# Substitutions in a minibinder against a Cocleimonas OmpA family protein

The target was an OmpA family protein from Cocleimonas, possibly a single domain of it.

Target sequence: MNKTLLSTTLSVILLSGVSTAHANDFYFAANGMHAEYGDDFDEAGFNVAVGKYIGSGKHVSLELGYTDFGDTAISQGGIEREFEATAIQFSAVGYVPLTPRAGIYGRVGAERIRTEVSSNNVRVRVEETNPFVGVGGYYNVTENIDVRIEYQRHEQLDEYFDSYNAGLTVDTL

Starting binder sequence: SFEEFAKELVAYFNKVVDIFEKLYNLDPDEDEELREKLAEDLADAIFELFDFITEIEDELENQ

A model of the two together, with the target as the first chain:
Amino acid sequence: MNKTLLSTTLSVILLSGVSTAHANDFYFAANGMHAEYGDDFDEAGFNVAVGKYIGSGKHVSLELGYTDFGDTAISQGGIEREFEATAIQFSAVGYVPLTPRAGIYGRVGAERIRTEVSSNNVRVRVEETNPFVGVGGYYNVTENIDVRIEYQRHEQLDEYFDSYNAGLTVDTL
Amino acid sequence: SFEEFAKELVAYFNKVVDIFEKLYNLDPDEDEELREKLAEDLADAIFELFDFITEIEDELENQ
């Protein structure tokens, strides 16, 4: 439910009258994600974001994103608990071209992860805001479309966890 | 209303972008004190953006 509102809002930012539209200044990003929590748990999730290039030459961009890390259920002491984690994210991305169509990039950002734990119809919510980092590669498939792969490291509840991301960006016109 | 939400969200987003652009364009050799202030302002602006979004999420969930 909140995911639809946030997705619509990111689209509105993209189209809003606050930014004078240069087609190459903004992009939309979407990624599939695999998150790993230590050795014991992994989850499938996704990320959507709107990005804006800063300056000229597409060397740096800023992204506002929404991530769904997925949900999992575990049984502990005969009680089943469900964990759901989502995040809002803001990050800066720096690009290093290696060829005319391909390169690598790094990411540093902040994210607020909201974890909800459910047991016996009782829901408890925990929110933390932490830094996160990423490294990845991009390949320019068409004039306006890149594909990306990216490894990210996150923190929640004083633990680190990793995500592996693949997806695309679409430049706006 | 949705229109008010969108205007406020864009304002928060643009504030963060504006501060980042100042940092990105700052001469690293001349303005260390200003750089530190802008970095603090950037962090504050990011937290304000996150606070705004999560407040709206909480309001929608309490209906």

All structures and binding effects described here were computed from models of the interface, and none was measured.

## The charged patch and the first helix

After Asp51 to Tyr, in the binder's second helix, the predicted affinity was far lower than that of the starting sequence. Asp51 had formed a salt bridge with the target's Arg112, and with tyrosine the complex could not be modelled reliably. Losing the negative charge, adding a bulky ring, or both may have been responsible.

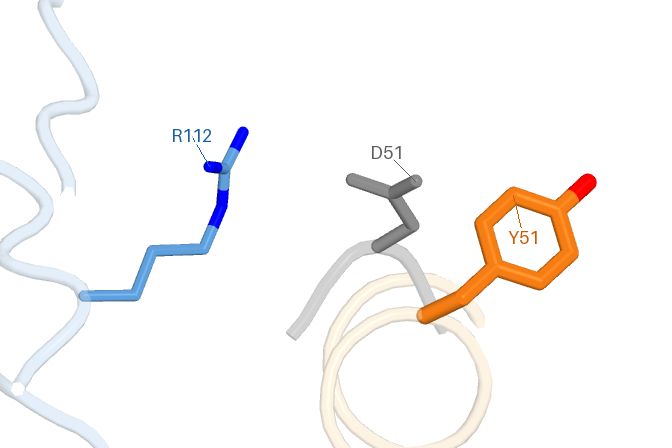
Asp51 to Tyr beside the target's Arg112, with the old side chain in gray, the new one in orange and target residues in blue. Throughout, dashed lines are the polar contacts of just the one model drawn; a bond that most other predictions lack is treated as absent in the text.

The Phe20 to Val variant, changed in the first helix, lost predicted affinity against the template (the best design so far, here still the starting one). Phe20 had lain against the target's Ile54, Val60, Leu62 and Ala92, whereas valine reached only Leu62. Despite new contacts elsewhere, the short side chain probably left this hydrophobic patch poorly covered.

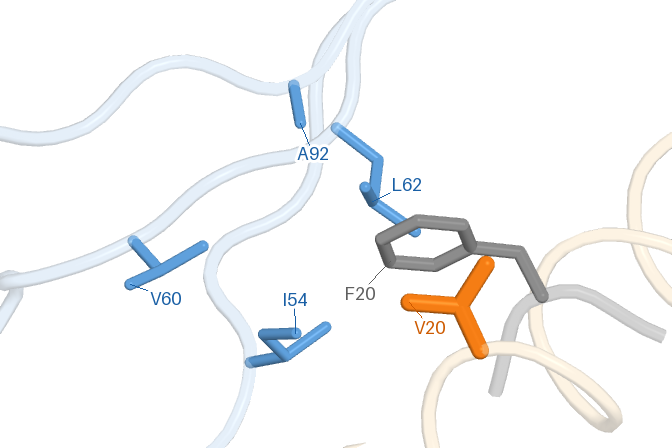
Phe20 to Val with the target's Ile54, Val60, Leu62 and Ala92.

Taken alone, the Ala6 to Gln variant was predicted to bind more tightly than the template. Ala6, early in the first helix, had made no consistent contact. Glutamine hydrogen-bonded to Ser16 and rested against Gly17 in a target helix, suggesting that its length and amide suited this small polar site. The binder's Leu49 and Glu57 also gained contacts, and the design became the template.

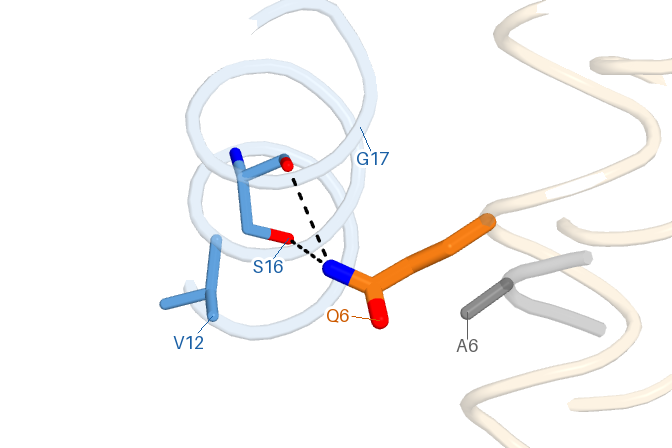
Ala6 to Gln with the target's Val12, Ser16 and Gly17.

After Phe5 to Trp, one position earlier, the modelled affinity was higher. Phenylalanine had not engaged the target consistently, but tryptophan met its Ile13, and the binder's Ile56 picked up the target's Leu10. The larger ring plausibly buried more of the target's hydrophobic helix. Trp5 joined Gln6 in the template.

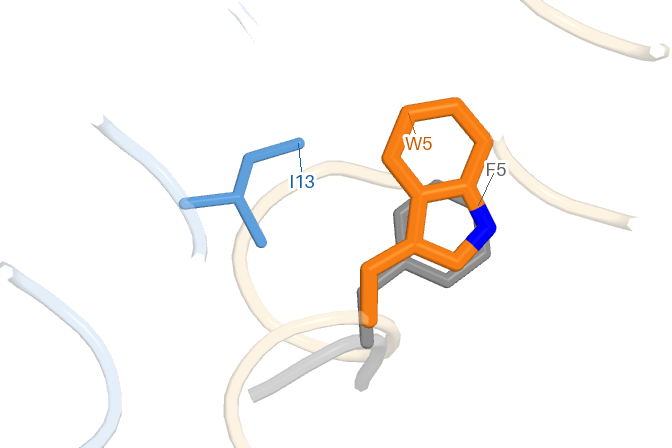
Phe5 to Trp beside the target's Ile13.

## The middle of the interface

The Phe50 to Asp variant lost a great deal of predicted affinity. From the second helix, Phe50 had covered the target's strands at Ile88, Gln89, Phe90, Ala110, Glu111, Arg112 and Thr129. Aspartate yielded no dependable model of binding. A small charged group was probably a poor replacement for a broad nonpolar ring, even with an arginine nearby.

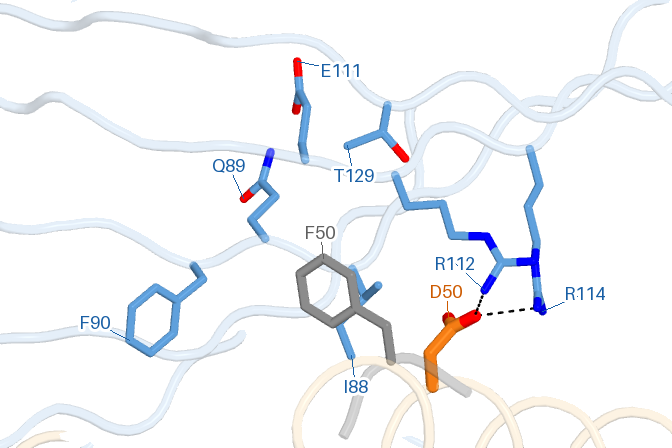
Phe50 to Asp with the target's Ile88, Gln89, Phe90, Glu111, Arg112, Arg114 and Thr129.

On its own, Val10 to Gly gave a design expected to bind about as tightly as the template, and it was not kept. Val10, in the first helix, had touched the target's Gly17, while glycine only grazed Gly17 and Ala21. The valine may have contributed little, or a new hydrogen bond from the binder's Asn14 to the target's His22 may have helped offset its loss.

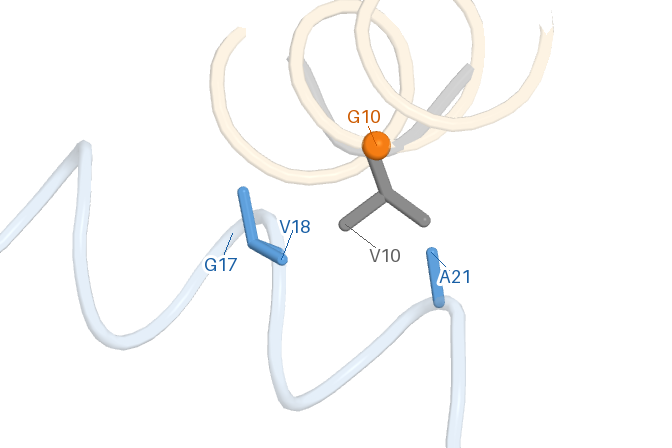
Val10 to Gly with the target's Gly17, Val18 and Ala21.

After Leu49 to Tyr, the computed affinity was much lower. Leu49, in the second helix, had rested against the target's Leu64, a natural pairing of aliphatic side chains. The tyrosine design could not be placed on the target with confidence, perhaps because the site had no room for a rigid ring with a polar tip.

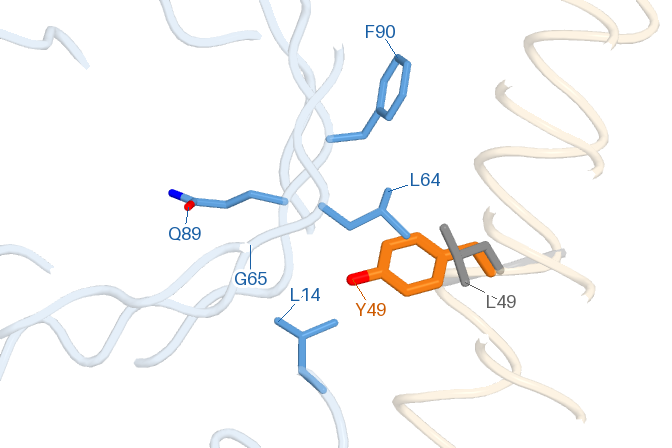
Leu49 to Tyr with the target's Leu14, Leu64, Gly65, Gln89 and Phe90.

The Phe13 to Tyr variant suffered a large loss of predicted affinity. Phe13, in the first helix, had sat among the target's Phe26, Leu64 and Phe90, and no reliable binding mode emerged with tyrosine. The only addition was a hydroxyl, which was probably costly to bury in such nonpolar surroundings.

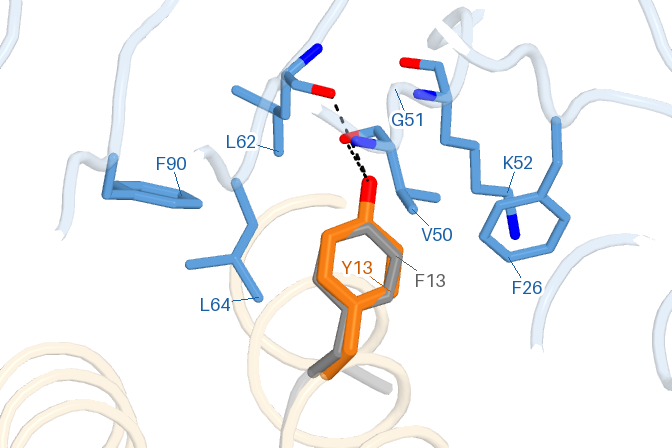
Phe13 to Tyr with the target's Phe26, Val50, Lys52, Leu62, Leu64 and Phe90.

Taken alone, the Phe20 to Met variant was expected to bind far less tightly than the template. The ring's contacts with the target's Ile54, Val60, Leu62 and Ala92 gave way to an uncertain model. Methionine and valine are both hydrophobic, so the patch seemed to need phenylalanine's broad, flat shape as well. The contacts did not explain why methionine fared so badly.

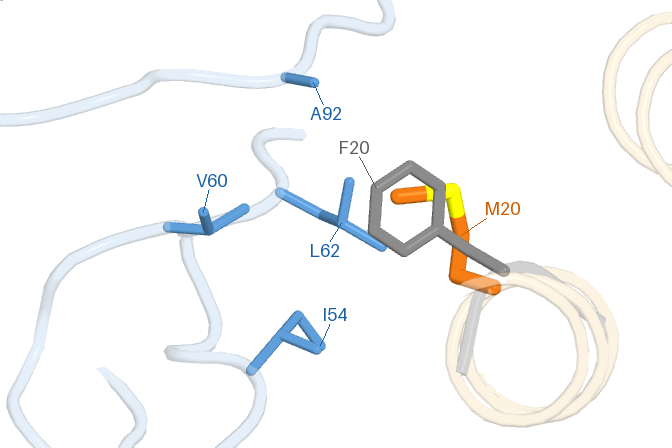
Phe20 to Met, overlaid on the earlier design's pose, with the target's Ile54, Val60, Leu62 and Ala92.

After Phe50 to Tyr, the predicted affinity was far lower. Tyrosine retained most of phenylalanine's contacts, lost the target's Thr129, and hydrogen-bonded to the backbone of its Phe90 and Ala110. These contacts did not account for so large a drop. Possibly the new bonds failed to repay the cost of stripping water from the hydroxyl, which would fit the poor result with aspartate.

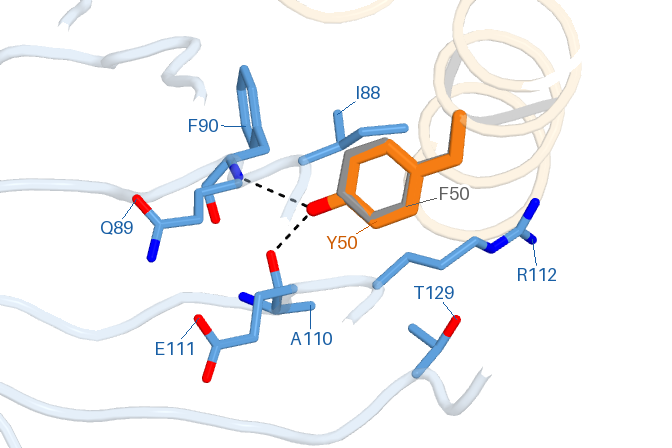
Phe50 to Tyr with the target's Ile88, Gln89, Phe90, Ala110, Glu111, Arg112 and Thr129.

## Around the target's Phe90

The Val16 to Ala variant gained predicted affinity. Both side chains touched the target's Phe90 from the first helix, and the only other change was a lost contact between the binder's Glu61 and the target's Leu6. The contacts therefore offered no explanation, although alanine favors helices more than valine does and may have fitted more easily. The template now carried Trp5, Gln6 and Ala16.

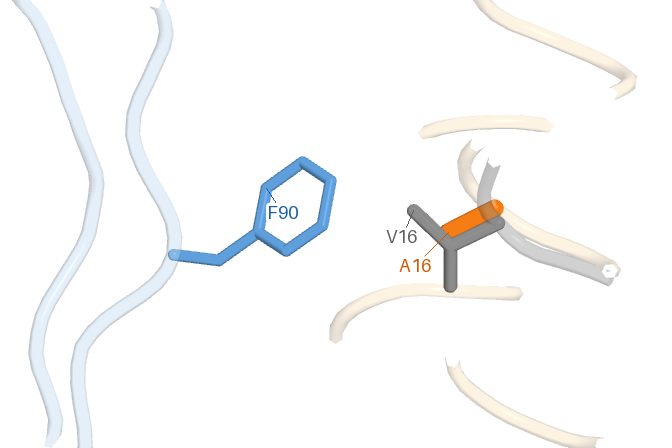
Val16 to Ala beside the target's Phe90.

By itself, Phe50 to Leu gave a design predicted to bind less tightly than the template. Of the target surface that phenylalanine had covered, leucine reached only Ile88, though the binder's Phe13, Leu49 and Ile53 made new contacts. The penalty was milder than with aspartate or tyrosine, suggesting that this site needed a nonpolar side chain first and a broad one second.

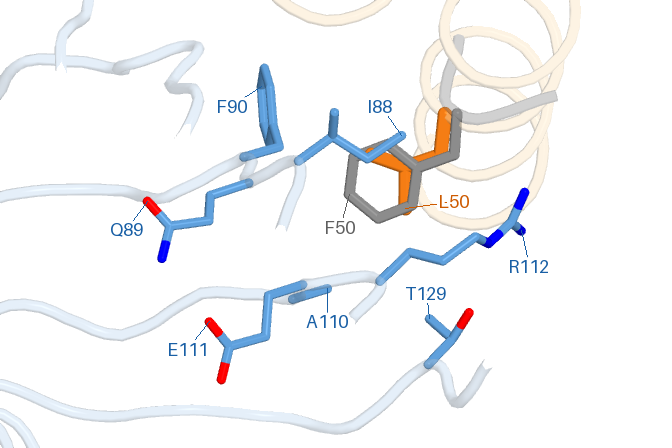
Phe50 to Leu with the target's Ile88, Gln89, Phe90, Ala110, Glu111, Arg112 and Thr129.

After Ile46 to Val, in the second helix, the modelled affinity was about the same. Valine preserved isoleucine's contact with the target's Phe90, so the extra carbon appeared dispensable. The template kept Ile46.

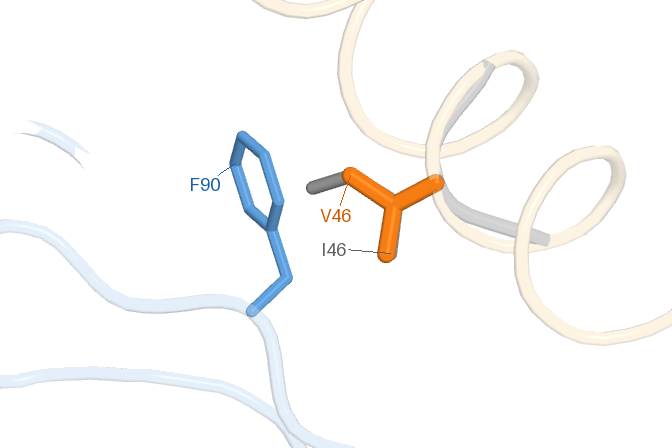
Ile46 to Val beside the target's Phe90.

The Leu42 to Tyr variant lost much of its predicted affinity. Leu42, in the second helix, had no consistent target contact, yet the substitution left the binding mode unresolved. No lost contact explained this. The ring may have disturbed the fit between the binder's own helices or crowded the interface.

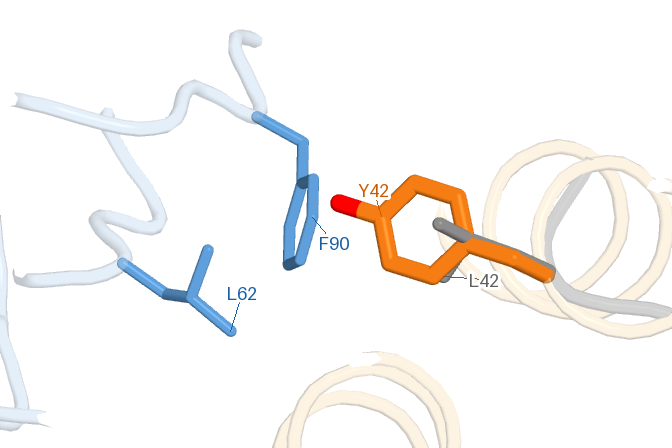
Leu42 to Tyr, overlaid on the earlier design's pose, with the target's Leu62 and Phe90.

## The second helix and the facing strands

Taken alone, the Glu57 to Trp variant was expected to bind less tightly than the template. Glu57, late in the second helix, had touched the target's Leu10 and formed a salt bridge with its Arg114, while lying near the like-charged Glu127. Tryptophan still touched Leu10 and Arg114 and added Tyr66, Ala87 and Ile88. The salt bridge was apparently worth more than this wider contact.

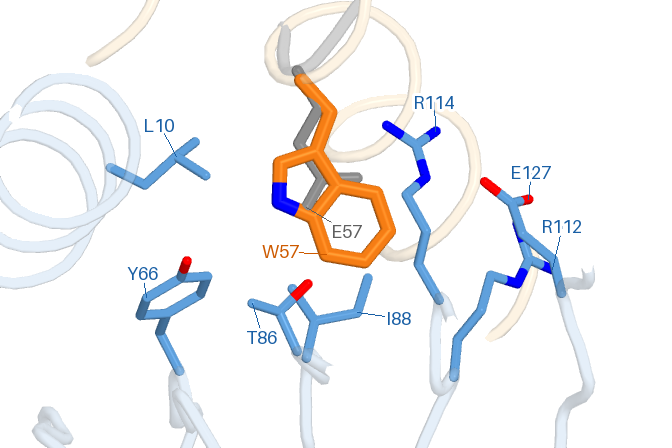
Glu57 to Trp with the target's Leu10, Tyr66, Thr86, Ile88, Arg112, Arg114 and Glu127.

After Phe13 to Tyr, this time on the template carrying Ala16, the predicted affinity was far lower. Phenylalanine's contacts with the target's Phe26, Leu64 and Phe90 again gave way to an unreliable model. Shrinking the binder's nearby residue 16 had evidently not made the hydroxyl acceptable.

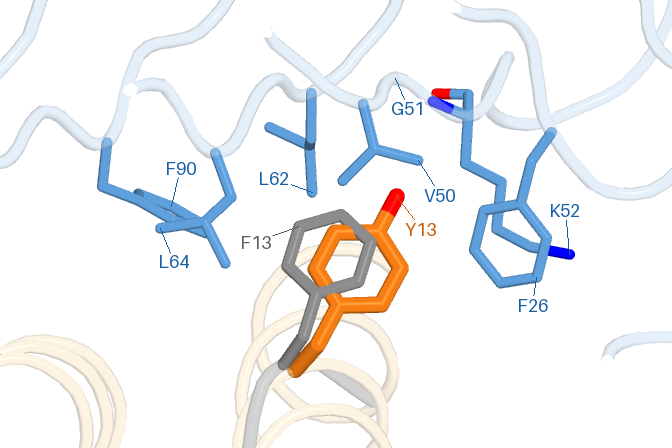
Phe13 to Tyr, overlaid on the earlier design's pose, with the target's Phe26, Val50, Lys52, Leu62, Leu64 and Phe90.

The Ile46 to Ser variant showed a steep fall in computed affinity. Isoleucine had leaned on the target's Phe90, which serine hardly reached. Since valine had been tolerated, the position seemed to need some nonpolar bulk against that ring, more than a small polar side chain could supply.

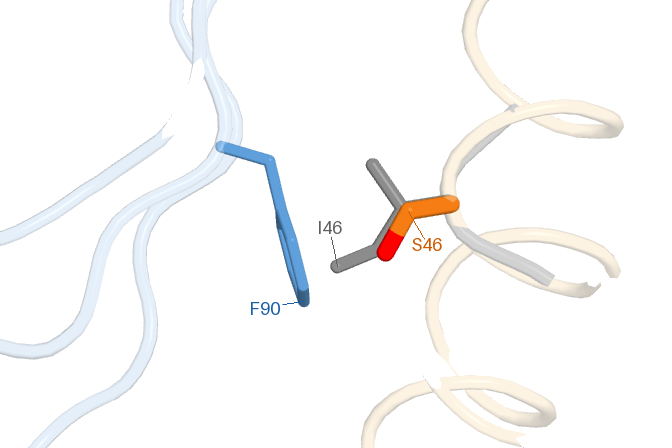
Ile46 to Ser beside the target's Phe90.

On its own, Phe47 to Tyr gave a design predicted to bind about as tightly as the template, and it was not adopted. Both rings touched the target's Thr129 from the second helix. Unlike at binder positions 13 and 50, the hydroxyl was tolerated, perhaps because it could remain exposed to water.

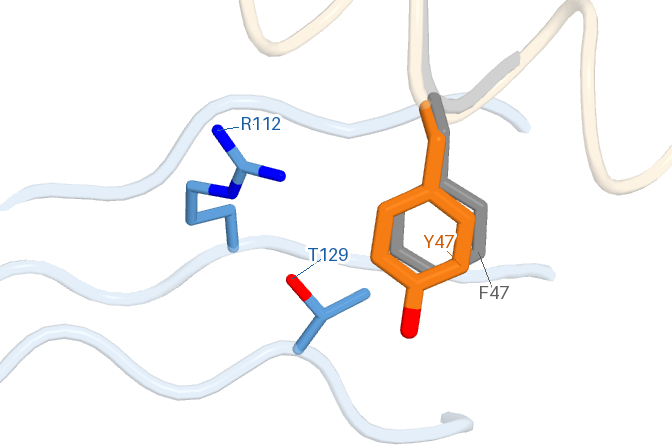
Phe47 to Tyr with the target's Arg112 and Thr129.

## The interface as a whole

The best design combined Phe5 to Trp, Ala6 to Gln and Val16 to Ala. Its interface was modelled with confidence, and its predicted binding was far better than that of the starting design.

Final binder sequence: SFEEWQKELVAYFNKAVDIFEKLYNLDPDEDEELREKLAEDLADAIFELFDFITEIEDELENQ

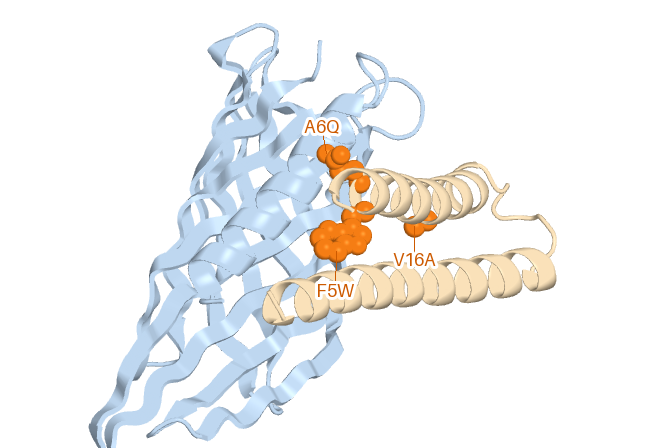
The final complex, with the target in pale blue, the binder in pale orange and the side chains that differ from the start as orange spheres.

The predictions favored a nonpolar core on the target's strands, carried by the binder's Phe13 (against Phe26, Leu64 and Phe90), Phe20 (against Ile54, Val60, Leu62 and Ala92) and Phe50 (against Ile88, Phe90 and their neighbors). Around these rings, they favored leucine at binder positions 42 and 49, isoleucine or valine at 46, and alanine at 16.

At the charged patch, they favored keeping the binder's Asp51 and Glu57 opposite the target's Arg112 and Arg114. Along the target's helix, they favored tryptophan at binder position 5 against Ile13 and glutamine at 6 to hydrogen-bond with Ser16. Binder positions 10 and 47 tolerated glycine and tyrosine, respectively.

The predictions weighed against putting hydroxyls or charges in the core, shrinking its aromatic rings, placing tyrosine at 42 or 49, and trading the salt bridges for bulk.